The target was a DUF4031 domain-containing protein from Methylobacterium.

Target sequence: MSCYVDQAAFPFGRMIMCHLWADSLEELLAMVDRIGVERKWIQGHPTLSQPRFRRASWVHFDIAKCKRAAAIEAGALETDRYGAAYFDAQQRGRPAMVKRIEAKRRAAGQPADGIVRAAQGALI

Starting binder sequence: MLKVTDDMFDEAFIQGVNYDFSFDEILEISENPELKRMFVEAFLIYGSSKKLFQKAFREILKKLKQ

Modelled complex:
Amino acid sequence: MSCYVDQAAFPFGRMIMCHLWADSLEELLAMVDRIGVERKWIQGHPTLSQPRFRRASWVHFDIAKCKRAAAIEAGALETDRYGAAYFDAQQRGRPAMVKRIEAKRRAAGQPADGIVRAAQGALI
Amino acid sequence: MLKVTDDMFDEAFIQGVNYDFSFDEILEISENPELKRMFVEAFLIYGSSKKLFQKAFREILKKLKQ
Repeated sequence: MSCYVDQAAFPFGRMIMCHLWADSLEELLAMVDRIGVERKWIQGHPTLSQPRFRRASWVHFDIAKCKRAAAIEAGALETDRYGAAYFDAQQRGRPAMVKRIEAKRRAAGQPADGIVRAAQGALI
Repeated sequence: MLKVTDDMFDEAFIQGVNYDFSFDEILEISENPELKRMFVEAFLIYGSSKKLFQKAFREILKKLKQ
């Protein structure tokens, strides 16, 4: 079971943010404790999230670029730009979308699971 | 009239997800062909701007809720 980060993709004020999520809540909370992100910022959880964040479509954190790097060092897997949508399609049982995302990845020479692996990049 | 392909919708959906739009709201829009087309068009015009795409998305949601 793993934690995941996507690409640093969206601005929030002066920061560039990405998503952090996991296969289980336990793994997600352990990761944020380790990288110094407060648990209270969890989105999409029915009881742990603050009221303004409870209605998010999925259980995740928005984290800054520096925390993204810390998460990767702590073992989070980097995903491509499809990472969140792919996870959602799997969770909701939408196999046609899963297959289309995998085809987009294949066409771009990327792994079907969208996980970025250091051995392919070589220049860490 | 724009004919919406699965690929066009997928790209619009992925960008909406990445901008933290509600997955359930996008999927609900996609059940109505006119609103789905409007969502894809909004993506093609505004998809590189979170602010503009989000504004267009909210306008489409108003039509769904009426």

Every structure and every judgement of better or worse binding below was computed by modelling, and none was measured.

## Mutant 1: F13->L/D20->L/D24->F

Carrying F13->L/D20->L/D24->F, the binder was probably a much weaker binder than the running best, which at this point was the starting design. F13 sat on the binder's first helix and packed against target M97. D20, in the loop after that helix, hydrogen-bonded to target H19 but lay near the like charge of target D62. D24, on the second helix, formed a salt bridge with target R92. The model could not settle on a placement for the mutant, so its new contacts could not be read. One plausible factor was that leucine gave M97 a smaller, non-aromatic surface than phenylalanine had. The starting design was kept.

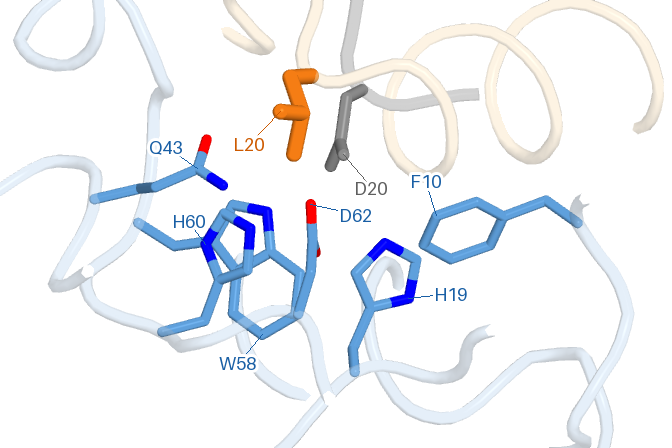
Close-up of D20->L, with the old side chain in gray, the new one in orange and target residues F10, H19, Q43, W58, H60 and D62 in blue. Only one of the repeated predictions is pictured each time, with dashes for its possible hydrogen bonds; only those that persist from model to model count as bonds in the text.

## Mutant 2: E11->F/F13->H

If E11->F/F13->H were engineered into this binder, the target was predicted to find it a far looser partner. E11, in the middle of the first helix, made salt bridges with target R81 and K104, while F13 packed on target M97. Again no trustworthy pose emerged, so only the lost contacts could be discussed. Phenylalanine carries no charge, and its arrival probably left the two basic target residues without their acidic partner. The histidine came in at the same time, so the damage could not be assigned to either mutation. The starting design remained the running best.

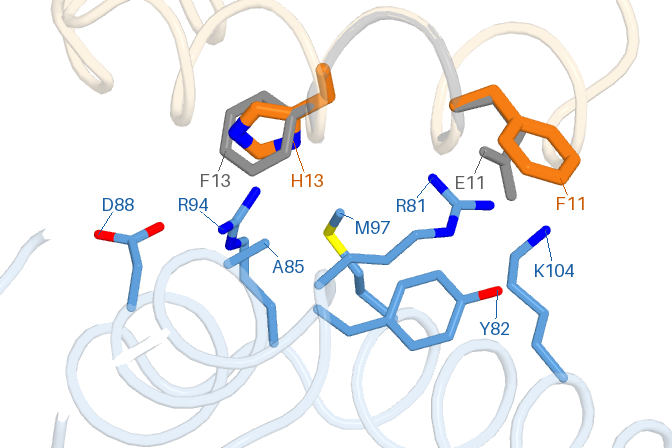
Close-up of E11->F/F13->H, laid onto the earlier design's pose, with target residues R81, Y82, A85, D88, R94, M97 and K104.

## Mutant 3: D6->Q/S22->Y

D6->Q/S22->Y was worth a look, because it was predicted to improve binding to the target by a large margin. D6, near the start of the first helix, had packed on target R100 and paired with its charge; Q6 kept the packing and gave up the salt bridge. S22, in the loop between the first two helices, had hardly reached target S57, whereas Y22 packed on target R55 and A56. Elsewhere, the salt bridge from binder D24 to target R92 disappeared. The broad tyrosine ring probably covered target surface that serine was too small to reach, though the share owed to Q6 was unknown. Both mutations were carried forward.

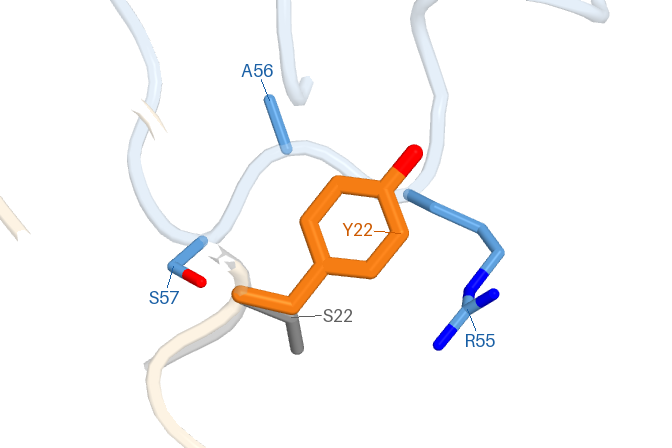
Close-up of S22->Y, with target residues R55, A56 and S57.

## Mutant 4: I14->S/L27->G

What happened to predicted binding with I14->S/L27->G was that it went down, and a long way. I14 lay on the first helix and packed on target Y82. L27, on the second helix, made only slight contact with target R94. The mutant had no reliable pose, so what S14 and G27 touched was unknown. Serine is small and polar, and it probably could not replace the greasy surface that isoleucine had offered to Y82. Since L27 changed too, this remained a likely reading, not an isolated effect. The mutant was dropped, and the running best still carried Q6 and Y22.

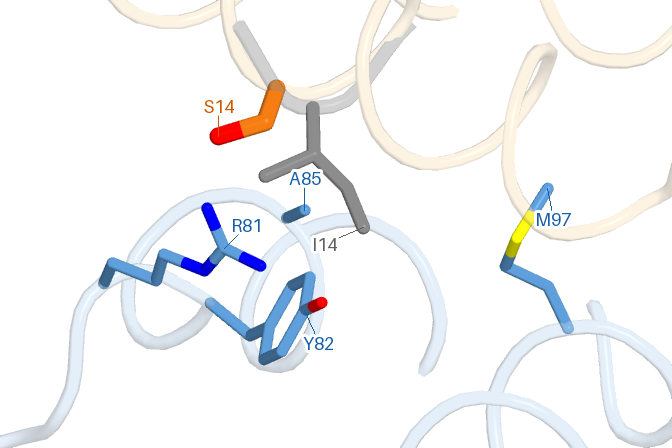
Close-up of I14->S, with target residues R81, Y82, A85 and M97.

## Mutant 5: D10->S/Y19->H/K50->G

Binding verdict, D10->S/Y19->H/K50->G in the binder: worsened, by prediction, and severely. D10 faced target R100 from the first helix, packing on it and forming a salt bridge. Y19, at the end of that helix, packed on target F10, and K50, on the fourth helix, packed on target P11. The modelled complex was too uncertain to show what replaced these contacts. Serine is neutral, so R100 had probably lost a matching negative charge. Three positions had changed together, however, and the result did not separate them. The running best was unchanged.

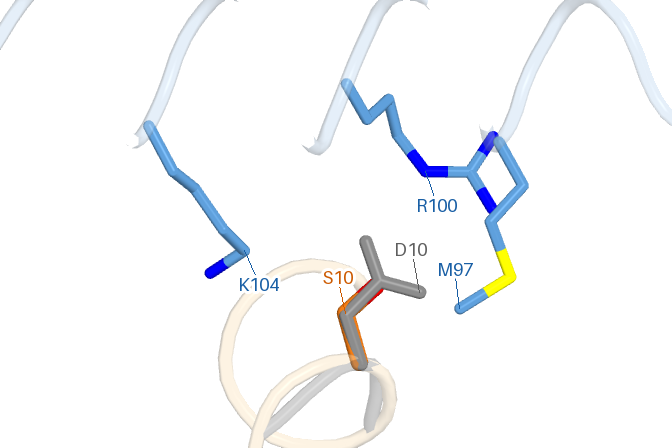
Close-up of D10->S, laid onto the earlier design's pose, with target residues M97, R100 and K104.

## Mutant 6: Y22->E/L27->I

Y22->E/L27->I seemed to leave predicted affinity intact. In the loop, Y22 had packed on target R55 and A56. E22 kept only A56 of that pair, but its side chain hydrogen-bonded to target S57, including its backbone. On the second helix, I27 packed on target R94, which L27 had scarcely met. Binder F13 and F23 gained packing on target A85 and A84, and D20 on target F10, while the salt bridge between binder E25 and target R55 was lost. These gains and losses probably offset one another. With no predicted advantage, the mutant was not carried forward, and Y22 and L27 stayed.

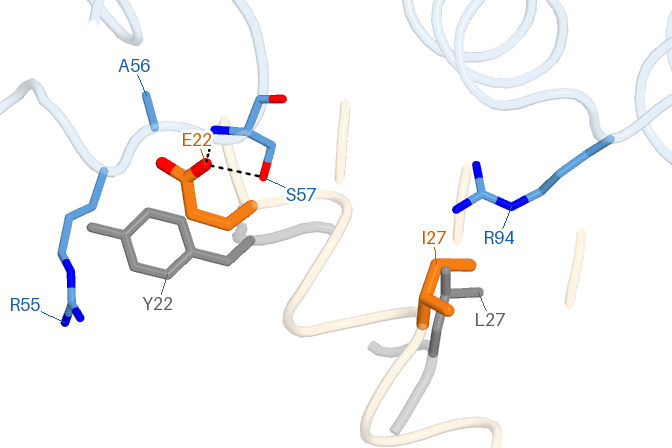
Close-up of Y22->E/L27->I, with target residues R55, A56, S57 and R94.

## Mutant 7: N18->M/F23->Q

Carrying N18->M/F23->Q, the binder was probably a weaker binder than the running best. Near the end of the first helix, the N18 side chain had hydrogen-bonded to the backbone of target R81; M18 packed on target A8 and R81 instead. At the start of the second helix, Q23 kept the backbone hydrogen bond to target S57 and the packing on S57 and D88, but lost target W58. New contacts elsewhere, including a salt bridge from binder D24 to target R92, did not rescue the prediction. Methionine's side chain cannot readily stand in for asparagine's hydrogen bond, which may have contributed. Neither mutation was kept.

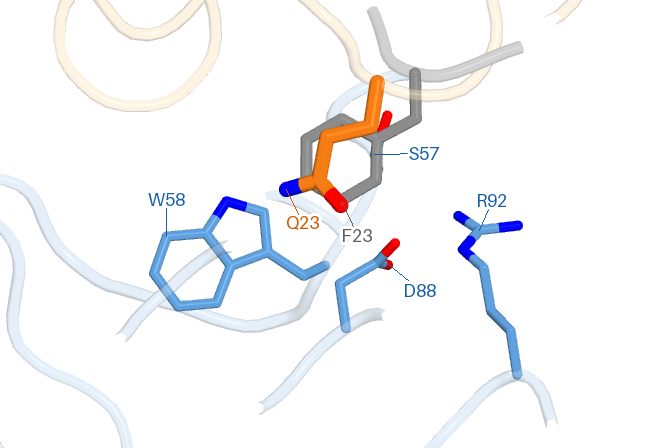
Close-up of F23->Q, with target residues S57, W58, D88 and R92.

## Mutant 8: F13->Y/D20->G/F23->R

If F13->Y/D20->G/F23->R were engineered into this binder, the target was predicted to find it a tighter partner. Y13 still packed on target M97. G20 had no lasting target contact, so the hydrogen bond to H19 was gone, as was the like charge near D62. F23 had packed on target S57, W58 and D88. R23 gave up W58, kept the backbone hydrogen bond to S57, added a side-chain hydrogen bond to the backbone of S57, and formed a salt bridge with D88, despite lying near the like charges of R92 and R94. Arginine's positive charge probably suited D88, but the three mutations were not separated. All three were carried forward.

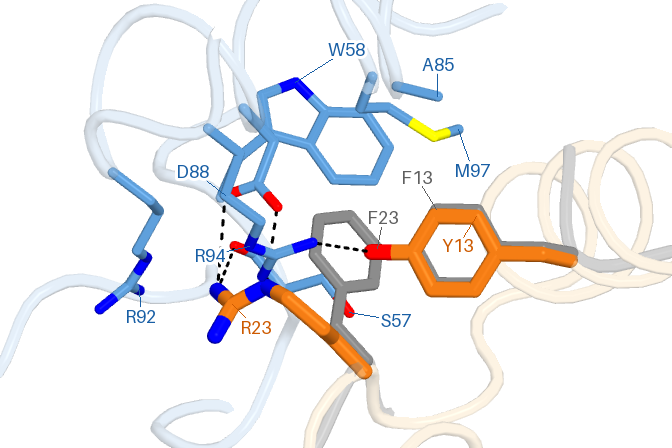
Close-up of F13->Y/F23->R, with target residues S57, W58, A85, D88, R92, R94 and M97.

## Mutant 9: Y22->N/R58->Y

Y22->N/R58->Y was worth a look, because it was predicted to improve binding to the target. In the loop, Y22 had packed on target R55 and A56. N22 kept the packing on R55 and used its side chain to hydrogen-bond to the R55 backbone. Position 58, on the fourth helix, had no lasting target contact before or after. On the first helix, D10 gained packing on target M97 and V17 on target S57, while I14 exchanged M97 for A85. The new polar contact at position 22 may have helped, but the contacts did not explain what Y58 contributed. Both mutations joined the running best.

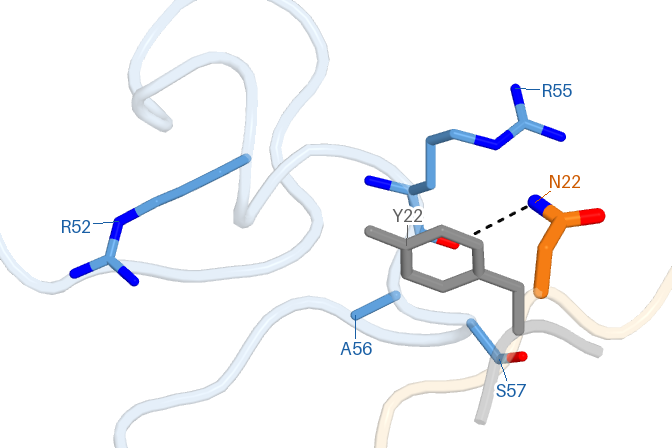
Close-up of Y22->N, with target residues R52, R55, A56 and S57.

## Mutant 10: G20->D/L27->F

What happened to predicted binding with G20->D/L27->F was that it went down sharply. G20 had only brushed target R55 and A56. D20 restored the starting residue, with its hydrogen bond to target H19 and its place near the like charge of D62. F27 packed on target R94, where L27 had made little contact. Meanwhile binder I14 lost target A85, and V17 lost S57 and W58. Repulsion between D20 and D62 may have played a part, although F27 arrived alongside it. The added contacts clearly did not guarantee a better prediction. G20 and L27 were retained.

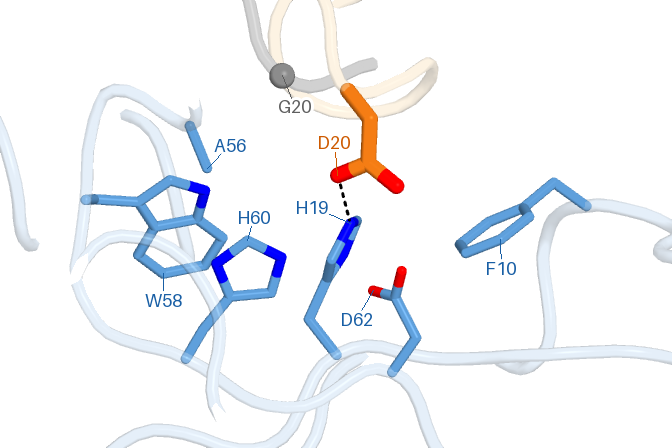
Close-up of G20->D, with target residues F10, H19, A56, W58, H60 and D62.

## Mutant 11: E11->N/Y19->E/L27->M

Binding verdict, E11->N/Y19->E/L27->M in the binder: worsened, by prediction, and by a wide margin. E11 had formed salt bridges with target R81 and K104 from the first helix. N11 held on to K104 through a hydrogen bond and lost R81. Position 19 had no lasting target contact in either version, and M27 met target R94 as weakly as L27 had. The clearest visible change was therefore at position 11, where neutral asparagine probably made a poorer match for two basic residues. That was an inference, since all three mutations came together. None was kept.

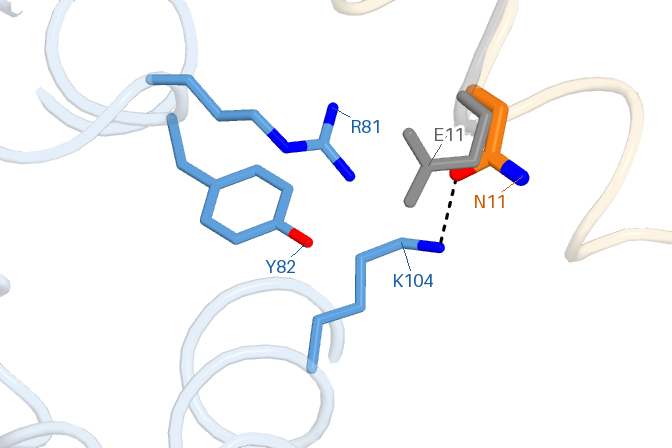
Close-up of E11->N, with target residues R81, Y82 and K104.

## Mutant 12: V17->L/R23->H

V17->L/R23->H seemed to diminish predicted affinity greatly. On the first helix, V17 had packed on target S57, W58 and A84; the larger L17 packed on A85 instead. On the second helix, H23 kept the backbone hydrogen bond to target S57 and the packing on R92, but lost both the side-chain hydrogen bond to S57 and the salt bridge with D88. N22 also lost its packing on target R55. Histidine is less reliably charged than arginine, so it was probably a poorer partner for D88. The change at V17 could have mattered as well. V17 and R23 stayed in the running best.

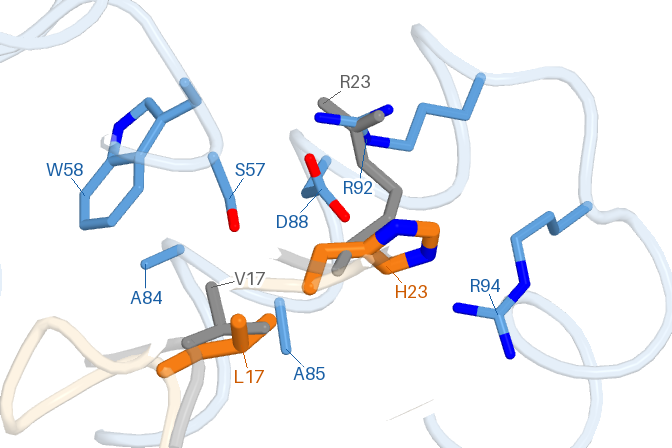
Close-up of V17->L/R23->H, with target residues S57, W58, A84, A85, D88, R92 and R94.

## Mutant 13: D10->S/G20->A

Carrying D10->S/G20->A, the binder was probably a far weaker binder than the running best. D10 now packed on target M97 as well as R100, and still held its salt bridge with R100. G20, in the loop, touched target R55 and A56 only lightly. The prediction gave no dependable view of S10 or A20 against the target. As before, neutral serine probably left R100 without a charged partner. The alanine could not be cleared of blame, because it was never tested alone. D10 and G20 were kept.

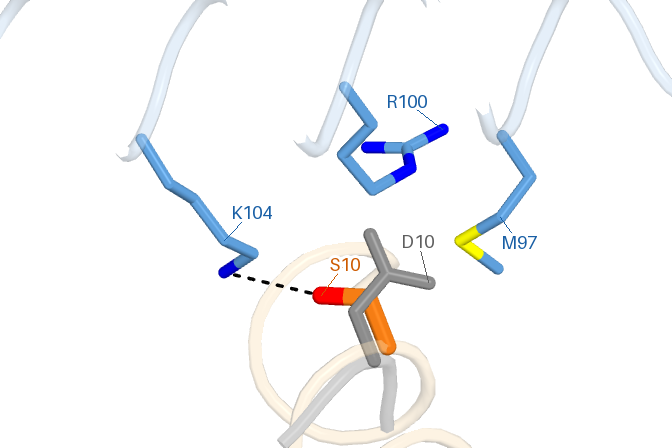
Close-up of D10->S, with target residues M97, R100 and K104.

## Mutant 14: D10->M/N18->S

If D10->M/N18->S were engineered into this binder, the target was predicted to find it a much looser partner. M10 packed on target R100, I101 and K104, but the salt bridge with R100 was gone. S18 kept the backbone hydrogen bond to target H19 and lost the side-chain hydrogen bond to the backbone of R81. Nearby, Q6 lost its packing on R100, and I14 its packing on K104. A greasy side chain can cover a basic surface, but it cannot balance the charge, which probably counted against M10. The separate cost of S18 was unknown. Neither mutation was carried forward.

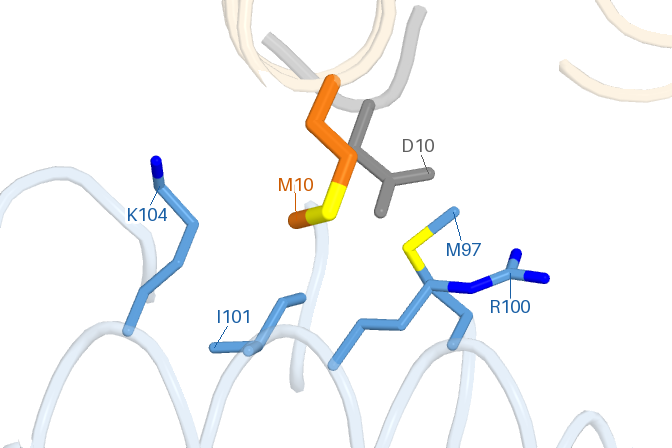
Close-up of D10->M, with target residues M97, R100, I101 and K104.

## Mutant 15: N18->D/L27->Y

N18->D/L27->Y was worth a look, because it was predicted to impair binding to the target severely. N18 had made a backbone hydrogen bond to target H19 and a side-chain hydrogen bond to the backbone of R81. L27 had little contact with target R94. No firm pose was available for the mutant, so it was unclear whether D18 preserved either hydrogen bond or where Y27 went. The contacts therefore did not explain the size of the drop or divide it between the mutations. N18 and L27 remained.

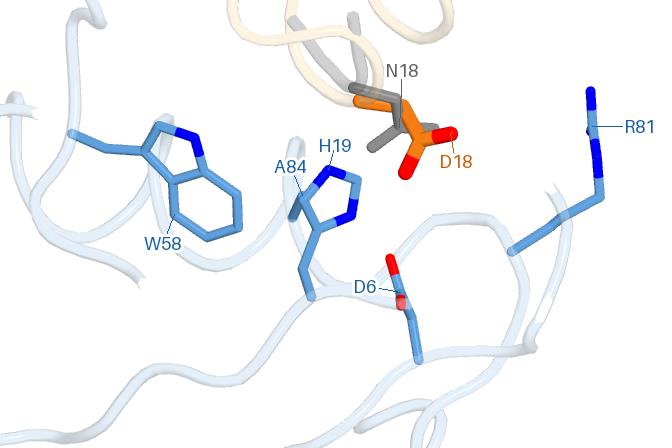
Close-up of N18->D, with target residues D6, H19, W58, R81 and A84.

## Mutant 16: V17->D/N22->Q

What happened to predicted binding with V17->D/N22->Q was that it went down plainly. V17 had packed on target S57, W58 and A84, while D17 only grazed W58, A84 and A85. In the loop, Q22 kept N22's contacts with target R55 and added a hydrogen bond to S57. Elsewhere, I14 lost target A85 and K104, and F21 lost its backbone hydrogen bond to S57. A charged aspartate was probably a poor fit beside tryptophan and alanine. Q22 looked sound by its contacts, but its own effect was not isolated. V17 and N22 were kept.

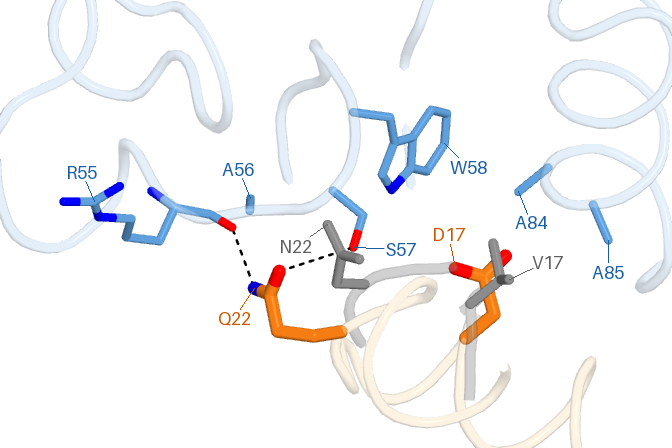
Close-up of V17->D/N22->Q, with target residues R55, A56, S57, W58, A84 and A85.

## Mutant 17: D7->A/E11->D

Binding verdict, D7->A/E11->D in the binder: worsened, by prediction, and heavily. D7, near the start of the first helix, had formed a salt bridge with target K104. E11 shared that lysine and also paired with target R81. The mutant's placement was too doubtful to tell whether the shorter D11 still reached either residue. Alanine has no charge, so removing D7 probably weakened the match to K104. Because E11 changed as well, the result did not show that D7 alone was essential. Both acids stayed as they were.

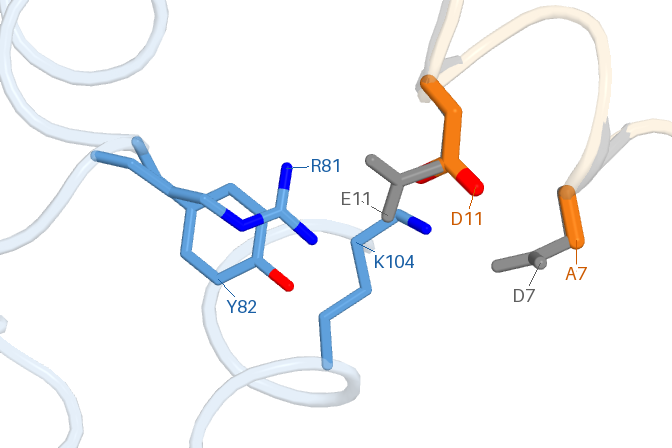
Close-up of D7->A/E11->D, laid onto the earlier design's pose, with target residues R81, Y82 and K104.

## Mutant 18: D10->S/E11->I

D10->S/E11->I seemed to diminish predicted affinity severely. These neighbors on the first helix had supplied negative charge to a basic part of the target: D10 to R100, and E11 to R81 and K104. D10 had also packed on target M97. No convincing arrangement was predicted for S10 and I11. With both acids replaced by uncharged residues, the basic patch had probably lost much of its electrostatic match. The pair did not show which loss cost more. D10 and E11 were retained.

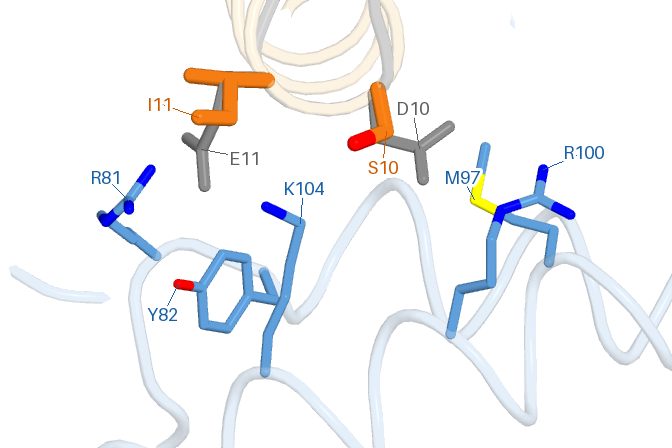
Close-up of D10->S/E11->I, laid onto the earlier design's pose, with target residues R81, Y82, M97, R100 and K104.

## Mutant 19: Q6->G/R23->K/E25->Y

Carrying Q6->G/R23->K/E25->Y, the binder was probably a much weaker binder than the running best. G6 no longer held target R100, on which Q6 had packed. K23 kept the backbone hydrogen bond to target S57 and packed on S57, W58 and D88, but lost R23's salt bridge with D88 and its side-chain hydrogen bond to the S57 backbone. On the second helix, Y25 scarcely met target R55, where E25 had formed a salt bridge. Glycine has no side chain to cover R100, which was probably part of the cost. The three effects could not be separated, and none of the mutations was kept.

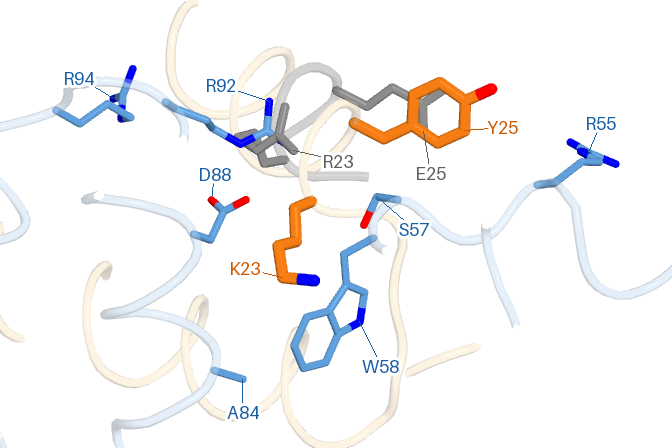
Close-up of R23->K/E25->Y, with target residues R55, S57, W58, A84, D88, R92 and R94.

## The overall best

The overall best was the design reached with Y22->N/R58->Y. Relative to the start it carried D6->Q/F13->Y/D20->G/S22->N/F23->R/R58->Y, and it was predicted to bind far better than the starting design.

Final binder sequence: MLKVTQDMFDEAYIQGVNYGFNRDEILEISENPELKRMFVEAFLIYGSSKKLFQKAFYEILKKLKQ

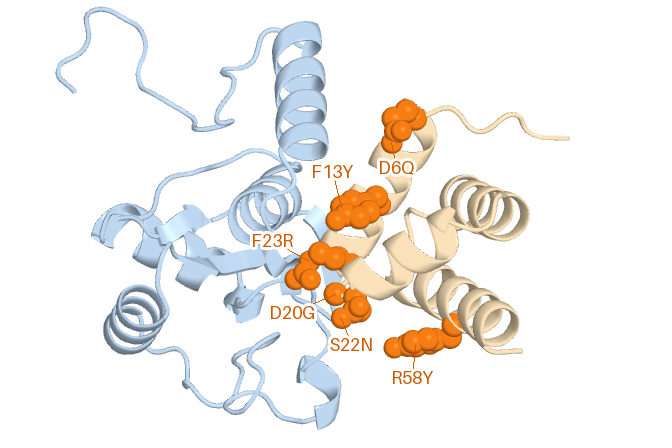
The whole final complex, with the target in pale blue, the binder in pale orange and the side chains that differ from the start as orange spheres.

## What this target wants from a binder

The predictions favored a first helix that brings negative charge to the target's basic patch. Binder D10 faced target R100, E11 faced R81 and K104, and D7 faced K104. Every replacement tried at these positions came in a mutant with a much worse prediction, though always alongside another mutation. Even the change from E11 to aspartate fared badly, but D7 was lost with it. At position 6 the acid was not needed: glutamine, packing on R100, was part of an improvement, while glycine was part of a large loss.

Between the charges, the helix needed greasy or aromatic side chains. Phenylalanine and tyrosine at position 13 both packed on target M97, and leucine and histidine appeared only in failures. I14 suited target Y82 and A85, and V17 suited W58 and A84. Serine at 14, and leucine or aspartate at 17, are best avoided. N18 also looked worth keeping, since methionine, serine and aspartate there all accompanied losses.

Around target S57, the favored features were a small polar asparagine at 22, near R55, and an arginine at 23, paired with D88. Glutamine, histidine and lysine at 23 all came in worse mutants. E25 offered a charge match to R55. Glycine at 20 came in with an improvement, and the return to aspartate, near D62, came with a large loss. L27 made little contact, yet none of its replacements brought a predicted gain.

The broader lesson is to match charge first, keep the greasy positions greasy, and not judge a mutation by added contacts alone. Most mutations were tested in company, so these remain preferences of the predictions, not proven rules.